# Fitting an antibody to a type II secretion system chaperone

A glutamate juts from a helix of the target, a type II secretion system chaperone protein, and meets a heavy-chain loop of an antibody Fv. All structures and outcomes here are computed predictions, not measurements, and real binding may differ.

Target: MTQIYDASPKELAAMAQRYLRDGILSRATYCYERLMYLGCLRRTGYLRLALVYTKQGKDNAAERVLNRYRAIYKY

Starting antibody: VH: QVQLQESGPGLVAPSQSLSITCTVSGFSLTSYAVNWVRQPPGKGLEWLGMIFSDGNTFYNSALKSRLSISKDNSKSQVFLKMNSLHTDDTARYYCARKERGIMGYWGQGTTVTVSS VL: DIVLTQSPASLSASVGETVTITCRASGNIDDVLAWYQQKQGKSPQLLVYYASRLKDGVPSRFSGSGSGTQYSLKINSLQPDDFGSYYCQHGYYLTSTFGGGTKLEIK

Backbone model:
């Protein structure tokens, strides 16, 4: 638990992938949202955050992230 | 009870425009995205596009230049417009609600025939 | 756009047999793959989502598997009610694509 709150951007990215793989969606959400807040969320990270929201039934949040992805990468 | 119902013109001439209305009930268009899918007779499913709950639209790249999706949240209606029709656009047209990354609720579809 | 290549295009099998339908994606889709069944004259119905999650009410003789770019739908002990067309689908992101479909005919 303390590791997640003290994690660097590289650590957060690795943890997000593991939490998503293991189905621990609330922790995966925290990692991806933290990366986004820090300006460290990369292209695939936006799509994976949208996936994490979708799996939680948070469809409107997934839409907002996908809109941001579209704007950044001119999709 | 979630329901979607398509209503279209039936028969349309080539080079004209197609307009189809999807009327929904049992949910709000401000909460869910809606997809459009078509199926030519005897053929597979082809995704046309979708409209997000906030009104942003996304389209099949092969058809994007001819498609327009819009909606009226207060009337619970989603609209599909397709320009410059060809006979190859003859198909059954469906609307479907997107939820959790899937199309769990489909309308019955409406058949559009493009013929002179 | 991700292209889904579905095989076989058609398949005949007897009641009681086990069949497998495959879906190959042109790139990694992170298990974001659904399977739909469509009976003649009806709208498609969801069977499987997230590659392997069975929709509630779908018989357990249906199962989905795969990861990365290779995915399968398996139907054990075919029943007469299983005939129809099957489609894989990806595109929970910004766009969606369907596989070409598999027509399953029961002998």
């Amino acid at each position: 638990m303390t590791q997640i709150y003290d994690a660097s951007p590289k650590e957060l990215a690795a943890m997000a992938q593991r939490y998503l793989r293991d189905g621990i969606l609330s922790r995966a959400t925290y990692c991806y949202e933290r990366l986004m807040y820090l300006g460290c969320l990369r292209r695939t990270g936006y799509l994976r955050l949208a996936l994490v929201y979708t799996k939680q039934g948070k469809d409107n949040a997934a839409e907002r992230v996908l809109n941001r992805y579209r704007a950044i990468y001119k999709y | 009870q979630v329901q979607l119902q398509e209503s279209g013109p039936g028969l349309v001439a080539p080079s004209q425009s197609l307009s189809i209305t999807c009327t929904v009930s049992g949910f709000s268009l401000t909460s869910y995205a809606v997809n459009w899918v078509r199926q030519p007779p005897g053929k597979g499913l082809e995704w046309l596009g979708m409209i997000f709950s906030d009104g942003n639209t996304f389209y099949n790249s092969a058809l994007k230049s001819r498609l327009s999706i819009s909606k009226d949240n207060s009337k619970s209606q989603v609209f599909l417009k397709m320009n410059s029709l060809h006979t190859d656009d003859t198909a059954r047209y469906y609307c479907a609600r997107k939820e959790r990354g899937i199309m769990g609720y489909w309308g019955q579809g409406t058949t559009v025939t493009v013929s002179s | 756009d991700i292209v889904l290549t579905q095989s076989p295009a058609s398949l005949s099998a007897s009641v009681g047999e086990t069949v497998t339908i495959t879906c190959r994606a042109s790139g990694n889709i992170d298990d974001v793959l659904a399977w739909y069944q469509q009976k003649q004259g009806k709208s498609p119905q969801l069977l499987v989502y997230y590659a392997s999650r069975l929709k509630d009410g779908v018989p357990s003789r249906f199962s989905g598997s795969g990861s990365g770019t290779q995915y399968s739908l398996k139907i054990n002990s075919l029943q007469p009610d299983d005939f129809g067309s099957y489609y894989c689908q990806h595109g929970y992101y910004l766009t969606s694509t369907f596989g070409g479909g598999t027509k399953l005919e029961i002998k």

Antibody residues are marked HC (heavy chain) or LC (light chain) and numbered sequentially along each chain. Unmarked residues, including that glutamate, Glu63, are the target's. Each step alters the template, the best design so far.

## The loops around Glu63 and Gly57

Q: Step 1 swaps HC alanine 33 to serine and HC aspartate 54 to leucine. The alanine grazes Glu63, while the aspartate sits near Glu63 and hydrogen-bonds to Asn67. Is this version a better binder?

A: Yes, it is predicted to be better, and it becomes the template. HC Leu54 lies against Asn60, Glu63 and Arg64, and the backbone of HC residues 54 to 56 now hydrogen-bonds to Glu63. HC Ser33 makes no lasting contact. Removing a repelling negative charge plausibly lets the loop close around the glutamate, though neither swap is tested alone.

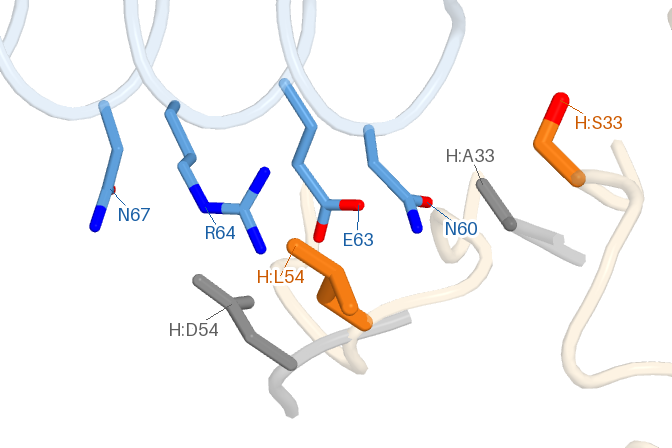
HC aspartate 54 to leucine and HC alanine 33 to serine near Asn60, Glu63, Arg64 and Asn67, with old side chains gray, new ones orange and target residues blue. Here and below, any dashes link polar atoms that lie close in one sampled model; a bond that most other predictions lack is treated as absent in the text.

Q: Step 2 swaps HC leucine 54 to glutamate, HC lysine 98 to arginine and HC arginine 100 to tryptophan. The leucine contacts Asn60, Glu63 and Arg64, the lysine brushes Asp59, and the arginine touches Gly57 and hydrogen-bonds to the Lys55 backbone. Is this likely to harm binding?

A: Yes, it is likely very harmful, so the template stays. No reliable bound arrangement emerges. Returning an acid beside Glu63 is one possible cause, and tryptophan's bulk is another.

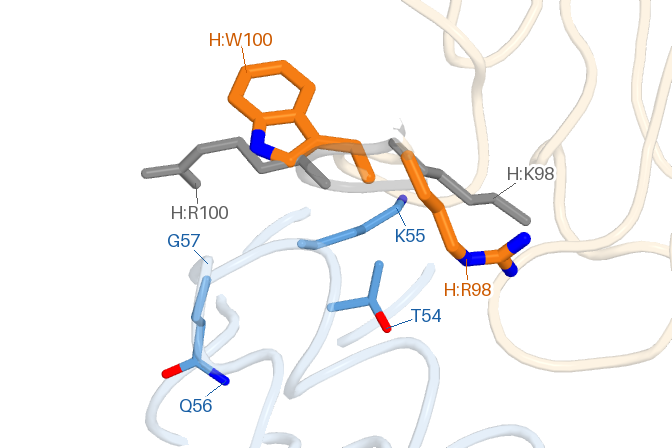
HC arginine 100 to tryptophan and HC lysine 98 to arginine, overlaid on the template's pose near Lys55 and Gly57.

Q: Step 3 swaps HC asparagine 56 to serine, HC glutamate 99 to aspartate and HC arginine 100 to tyrosine. The asparagine hydrogen-bonds to Glu63 and Asn67, the glutamate has no regular partner, and the arginine meets Lys55 and Gly57. Does this make the binder less effective?

A: No, it is modelled as more effective, and all three swaps carry forward. HC Ser56 keeps the hydrogen bonds, and HC Tyr100 lies along Lys55, Gln56 and Gly57. HC Phe52 and HC Ser53 now reach Asp59, suggesting that the loops settle more closely.

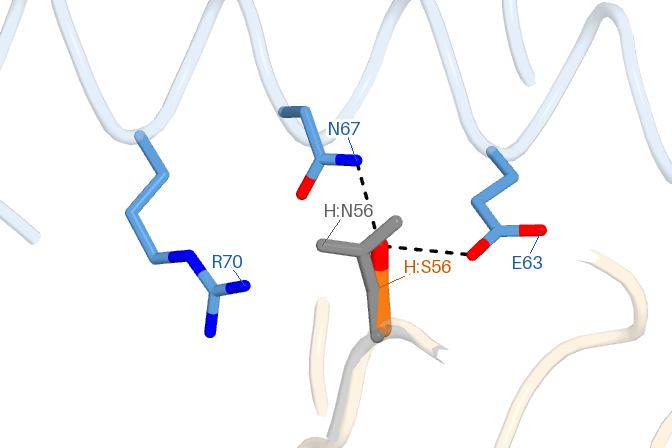
HC asparagine 56 to serine beside Glu63, Asn67 and Arg70.

## The aromatic rings near Leu66 and Arg70

Q: Step 4 swaps HC phenylalanine 52 to tyrosine, HC phenylalanine 58 to tyrosine and LC isoleucine 29 to valine. HC Phe52 touches Asp59, Glu63 and Leu66, HC Phe58 touches Leu66 and Arg70, and the isoleucine has no stable contact. How well does this version bind?

A: Probably less well, and it is dropped. HC Tyr58 gains a hydrogen bond to Asn67 but leaves Leu66, and HC Tyr52 leaves Asp59. The new bond may not repay the lost packing.

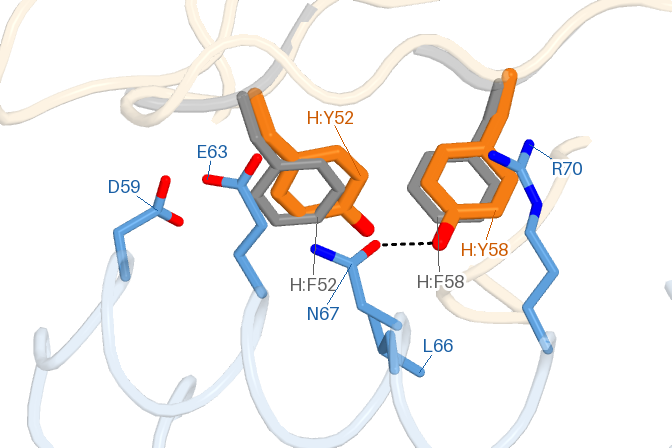
HC phenylalanines 52 and 58 to tyrosine, with Asp59, Leu66, Asn67 and Arg70.

Q: Step 5 swaps HC phenylalanine 52 to tyrosine, HC leucine 54 to serine and LC aspartate 31 to asparagine. The ring touches Asp59, Glu63 and Leu66, the leucine covers Asn60, Glu63 and Arg64, and the aspartate has no regular partner. Does this beat the template?

A: No, it is predicted to be poorer. HC Tyr52 keeps the ring's contacts, while HC Ser54 trades packing for hydrogen bonds to Asn60 and Glu63. Asp59 gains a salt bridge to HC Lys98 but loses its bond to HC Ser53. Losing leucine's broad contact may be the main cost.

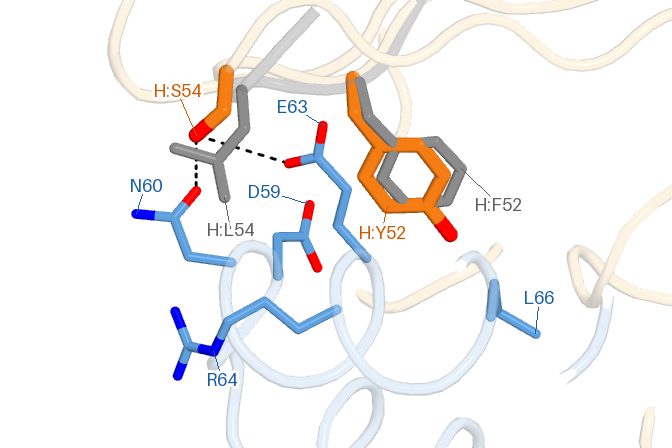
HC phenylalanine 52 to tyrosine and HC leucine 54 to serine, with Asn60, Glu63, Arg64 and Leu66.

Q: Step 6 swaps just HC phenylalanines 52 and 58 to tyrosine. Between them, the rings touch Asp59, Glu63, Leu66 and Arg70. Is binding likely to suffer?

A: Yes, it likely suffers, and the template stands. The contacts shift as in step 4, so that loss does not require the LC swap.

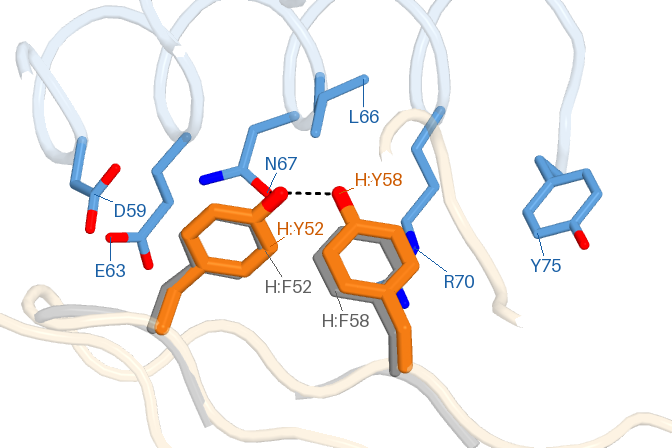
HC phenylalanines 52 and 58 to tyrosine, near Glu63, Leu66, Asn67 and Arg70.

Q: Step 7 swaps HC serine 31 to asparagine, HC phenylalanine 58 to glycine and LC tyrosine 92 to phenylalanine. The serine grazes Asp59, the phenylalanine meets Leu66 and Arg70, and the tyrosine meets Leu47 and Leu51. Is the binder less effective?

A: Yes, it is expected to be less effective, so nothing is kept. HC Asn31 still grazes Asp59, which loses HC Phe52 and HC Ser53. LC Phe92 rests on Ala50, Leu51 and Thr54. HC Gly58 hardly reaches Arg70, and although LC Leu94 gains that contact, it may not replace a whole ring.

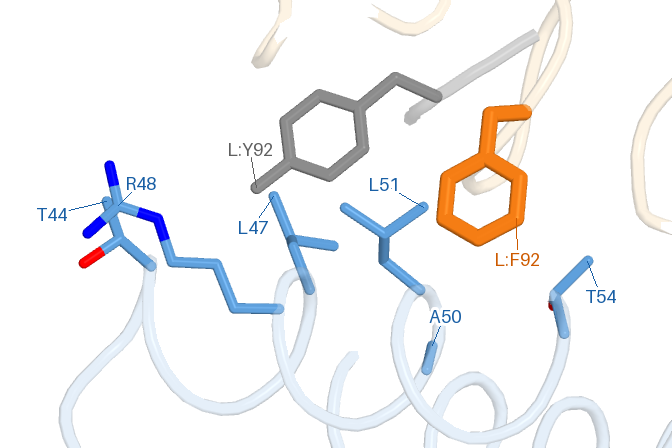
LC tyrosine 92 to phenylalanine among Leu47, Ala50, Leu51 and Thr54.

## The turn from Lys55 to Gly57

Q: Step 8 swaps HC threonine 57 to valine and HC tyrosine 100 to phenylalanine. The threonine's backbone hydrogen-bonds to Arg70, and the tyrosine spans Lys55 to Gly57. How well does the result bind?

A: Probably about as well as the template, which stays. HC Val57 keeps the backbone bond, and HC Phe100 keeps Lys55 and Gly57. Neither hydroxyl seems essential.

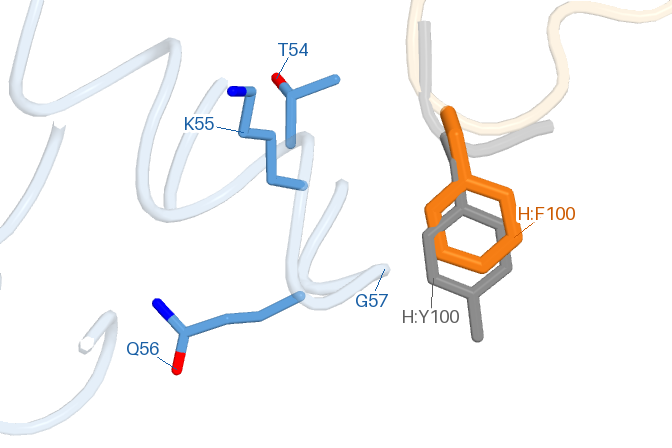
HC tyrosine 100 to phenylalanine beside Lys55, Gln56 and Gly57.

Q: Step 9 swaps HC phenylalanine 52 to tyrosine, HC tyrosine 100 to lysine and LC glycine 91 to serine. The phenylalanine touches Asp59, Glu63 and Leu66, the tyrosine spans Lys55 to Gly57, and the glycine has no lasting contact. Is this a better binder?

A: Yes, it is computed to be better and becomes the template. HC Tyr52 keeps the ring's partners, HC Lys100 touches only Gly57, LC Ser91 finds no partner, and LC Tyr92 leaves Leu51. These contacts do not explain the gain. Still, HC Tyr52 is tolerated here, which shifts suspicion in steps 4 to 6 toward its companions.

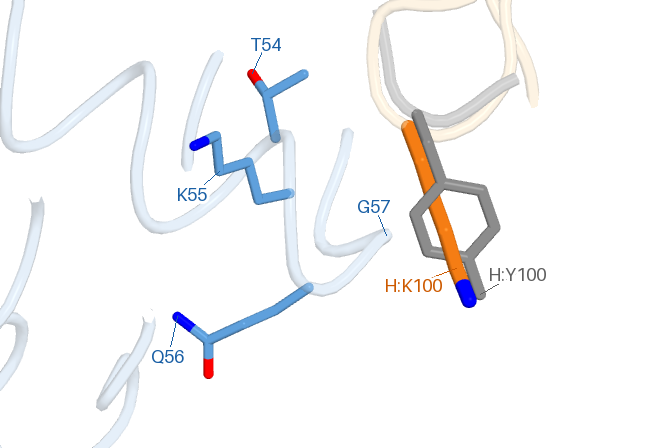
HC tyrosine 100 to lysine beside Lys55, Gln56 and Gly57.

## The surfaces facing Asn60, Glu63 and Lys55

Q: Step 10 swaps HC serine 53 to tyrosine, HC phenylalanine 58 to tyrosine and LC tyrosine 50 to isoleucine. The serine hydrogen-bonds to Asn60, and the rings rest on Arg70 and Lys55 respectively. Is this likely to be harmful?

A: Yes, the predicted harm is large, and the swaps are discarded. No trustworthy pose is available to explain it, but tyrosine may be too big for the serine's place.

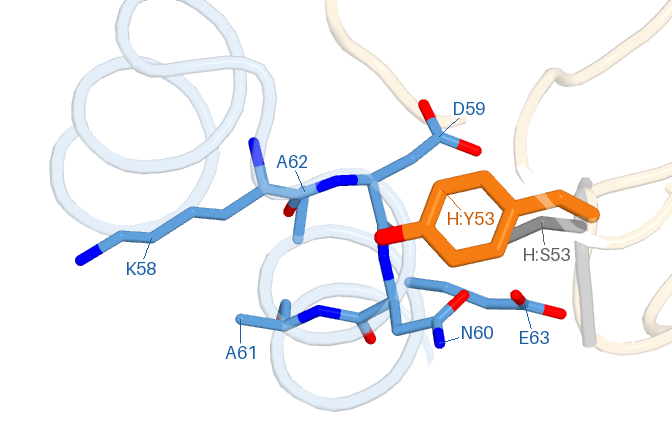
HC serine 53 to tyrosine, overlaid on the template's pose near Asp59, Asn60 and Glu63.

Q: Step 11 swaps HC serine 53 to valine and HC glycine 55 to proline. The serine hydrogen-bonds to Asn60, and the glycine's backbone to Glu63. Does the binder lose effectiveness?

A: Yes, it is modelled as less effective, so the template remains. HC Val53 gains a backbone bond to Glu63 but merely leans on Asn60. HC Pro55, lacking a backbone NH, only skims Glu63. The missing hydrogen bonds probably matter.

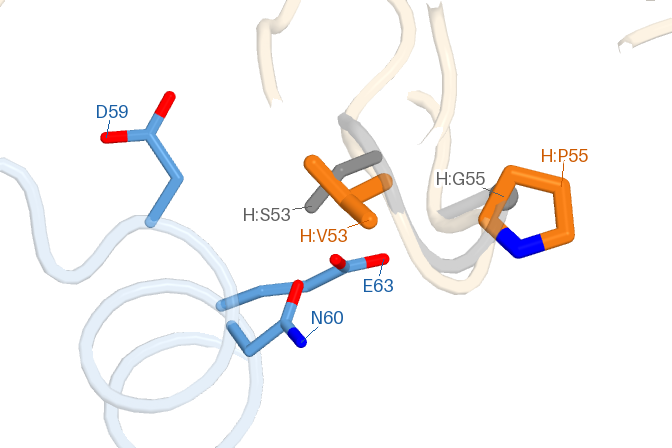
HC serine 53 to valine and HC glycine 55 to proline, with Asn60 and Glu63.

Q: Step 12 swaps HC serine 33 to glycine, HC serine 56 to alanine and LC tyrosine 50 to aspartate. HC Ser33 brushes Asp59, HC Ser56 hydrogen-bonds to Glu63 and Asn67, and the tyrosine lies against Lys55. How does binding fare?

A: Probably worse than the template's. Salt bridges form from LC Asp50 to Lys55 and from HC Lys98 to Asp59, but HC Ala56 loses the side-chain hydrogen bonds and HC Gly33 has no partner. Exposed salt bridges compete with water and may not offset the lost hydroxyl and ring.

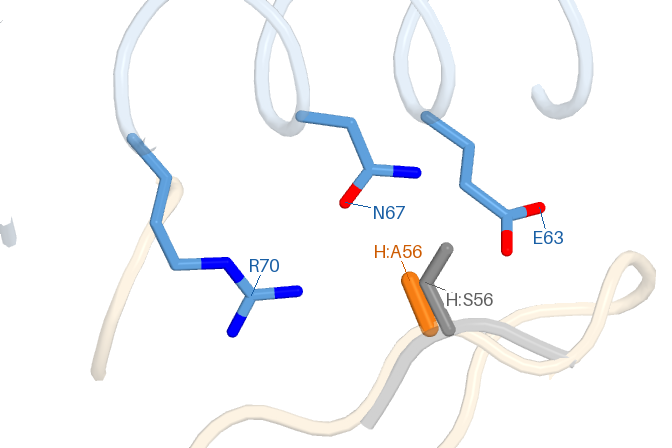
HC serine 56 to alanine near Glu63 and Asn67.

Q: Step 13 swaps HC serine 33 to proline and HC lysine 100 to arginine. The serine brushes Asp59, and the lysine touches Gly57. Does this improve on the template?

A: No, they are predicted to be on par, and the template stays. HC Pro33 presses against Asp59 and HC Arg100 keeps Gly57, while HC Ser53 loses its bond to Asn60. Gain and loss may cancel.

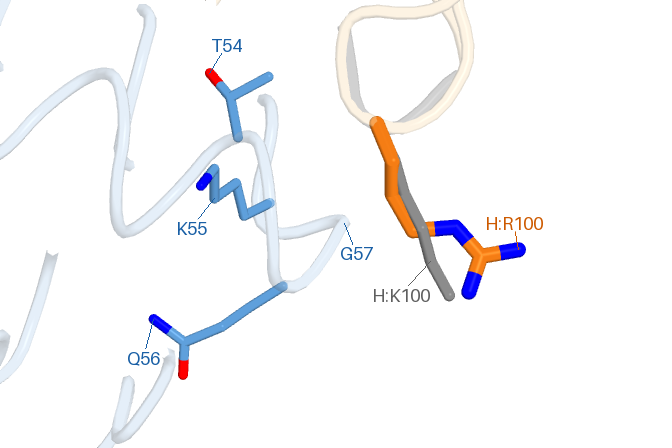
HC lysine 100 to arginine beside Lys55 and Gly57.

## The light-chain edge

Q: Step 14 swaps LC tyrosine 50 to glutamine and LC leucine 94 to tyrosine. The tyrosine meets Lys55, and the leucine nestles among Leu66, Tyr69, Arg70 and Tyr75. Is harm to binding likely?

A: Yes, a large loss is likely, and neither swap is kept. LC Gln50 scarcely reaches Lys55. LC Tyr94 keeps Tyr69 and Tyr75 but exchanges Leu66 and Arg70 for Leu47. Poorer packing at either site could be responsible.

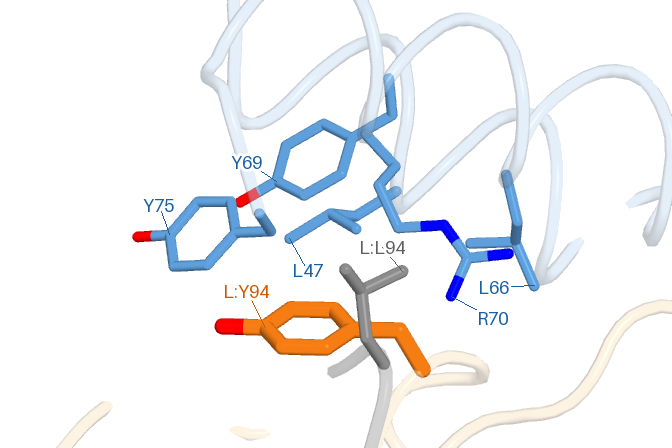
LC leucine 94 to tyrosine among Leu47, Leu66, Tyr69, Arg70 and Tyr75.

Q: Step 15 swaps HC glycine 55 to leucine and LC tyrosine 50 to aspartate. The glycine's backbone hydrogen-bonds to Glu63, and the tyrosine rests on Lys55. Does this leave the binder less effective?

A: Yes, it is expected to be less effective. HC Leu55 keeps the backbone bond, LC Asp50 forms a salt bridge with Lys55, and LC Tyr92 regains Leu51. A ring may suit lysine's long carbon chain better than a charge does, or the loop may need glycine's flexibility.

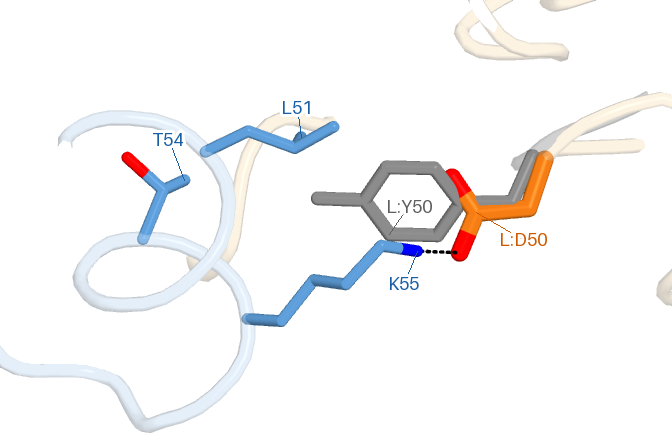
LC tyrosine 50 to aspartate near Leu51, Thr54 and Lys55.

## The whole interface

The best design comes from step 9 and is predicted to bind far better than the start. It carries HC Ser33, HC Tyr52, HC Leu54, HC Ser56, HC Asp99, HC Lys100 and LC Ser91.

Final antibody: VH: QVQLQESGPGLVAPSQSLSITCTVSGFSLTSYSVNWVRQPPGKGLEWLGMIYSLGSTFYNSALKSRLSISKDNSKSQVFLKMNSLHTDDTARYYCARKDKGIMGYWGQGTTVTVSS VL: DIVLTQSPASLSASVGETVTITCRASGNIDDVLAWYQQKQGKSPQLLVYYASRLKDGVPSRFSGSGSGTQYSLKINSLQPDDFGSYYCQHSYYLTSTFGGGTKLEIK

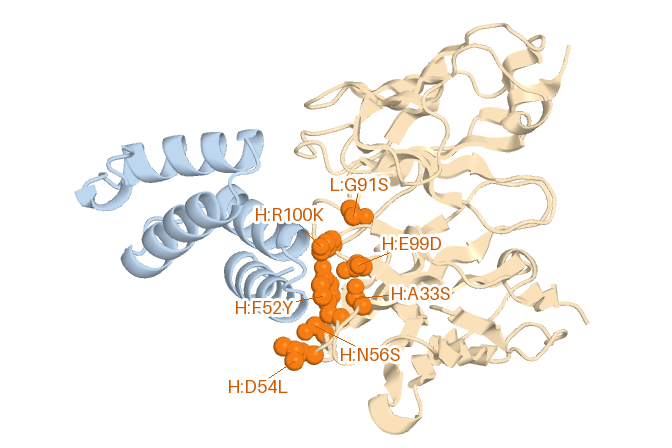
The final complex, with the target pale blue, the antibody pale orange and side chains that differ from the start as orange spheres.

Because the swaps come in groups, preferences at single positions are inferences. The predictions favor a heavy-chain loop that cups Glu63 with backbone hydrogen bonds, with leucine at HC 54, glycine at HC 55 and small hydroxyl side chains at HC 53 and HC 56. Aromatic rings flank it, with phenylalanine preferred at HC 58, while HC 100 accepts lysine, arginine, tyrosine or phenylalanine.

On the light chain, they favor tyrosine at LC 50 against Lys55 and leucine at LC 94 beside Leu66. LC Asp30 pairs with Arg48, and LC Val32, LC Tyr92 and LC Tyr93 cover Leu51 and Leu47, though these positions are little tested. The predictions discourage an acid beside Glu63, bulk at HC 53, proline at HC 55, and trading established packing for a new hydrogen bond or salt bridge.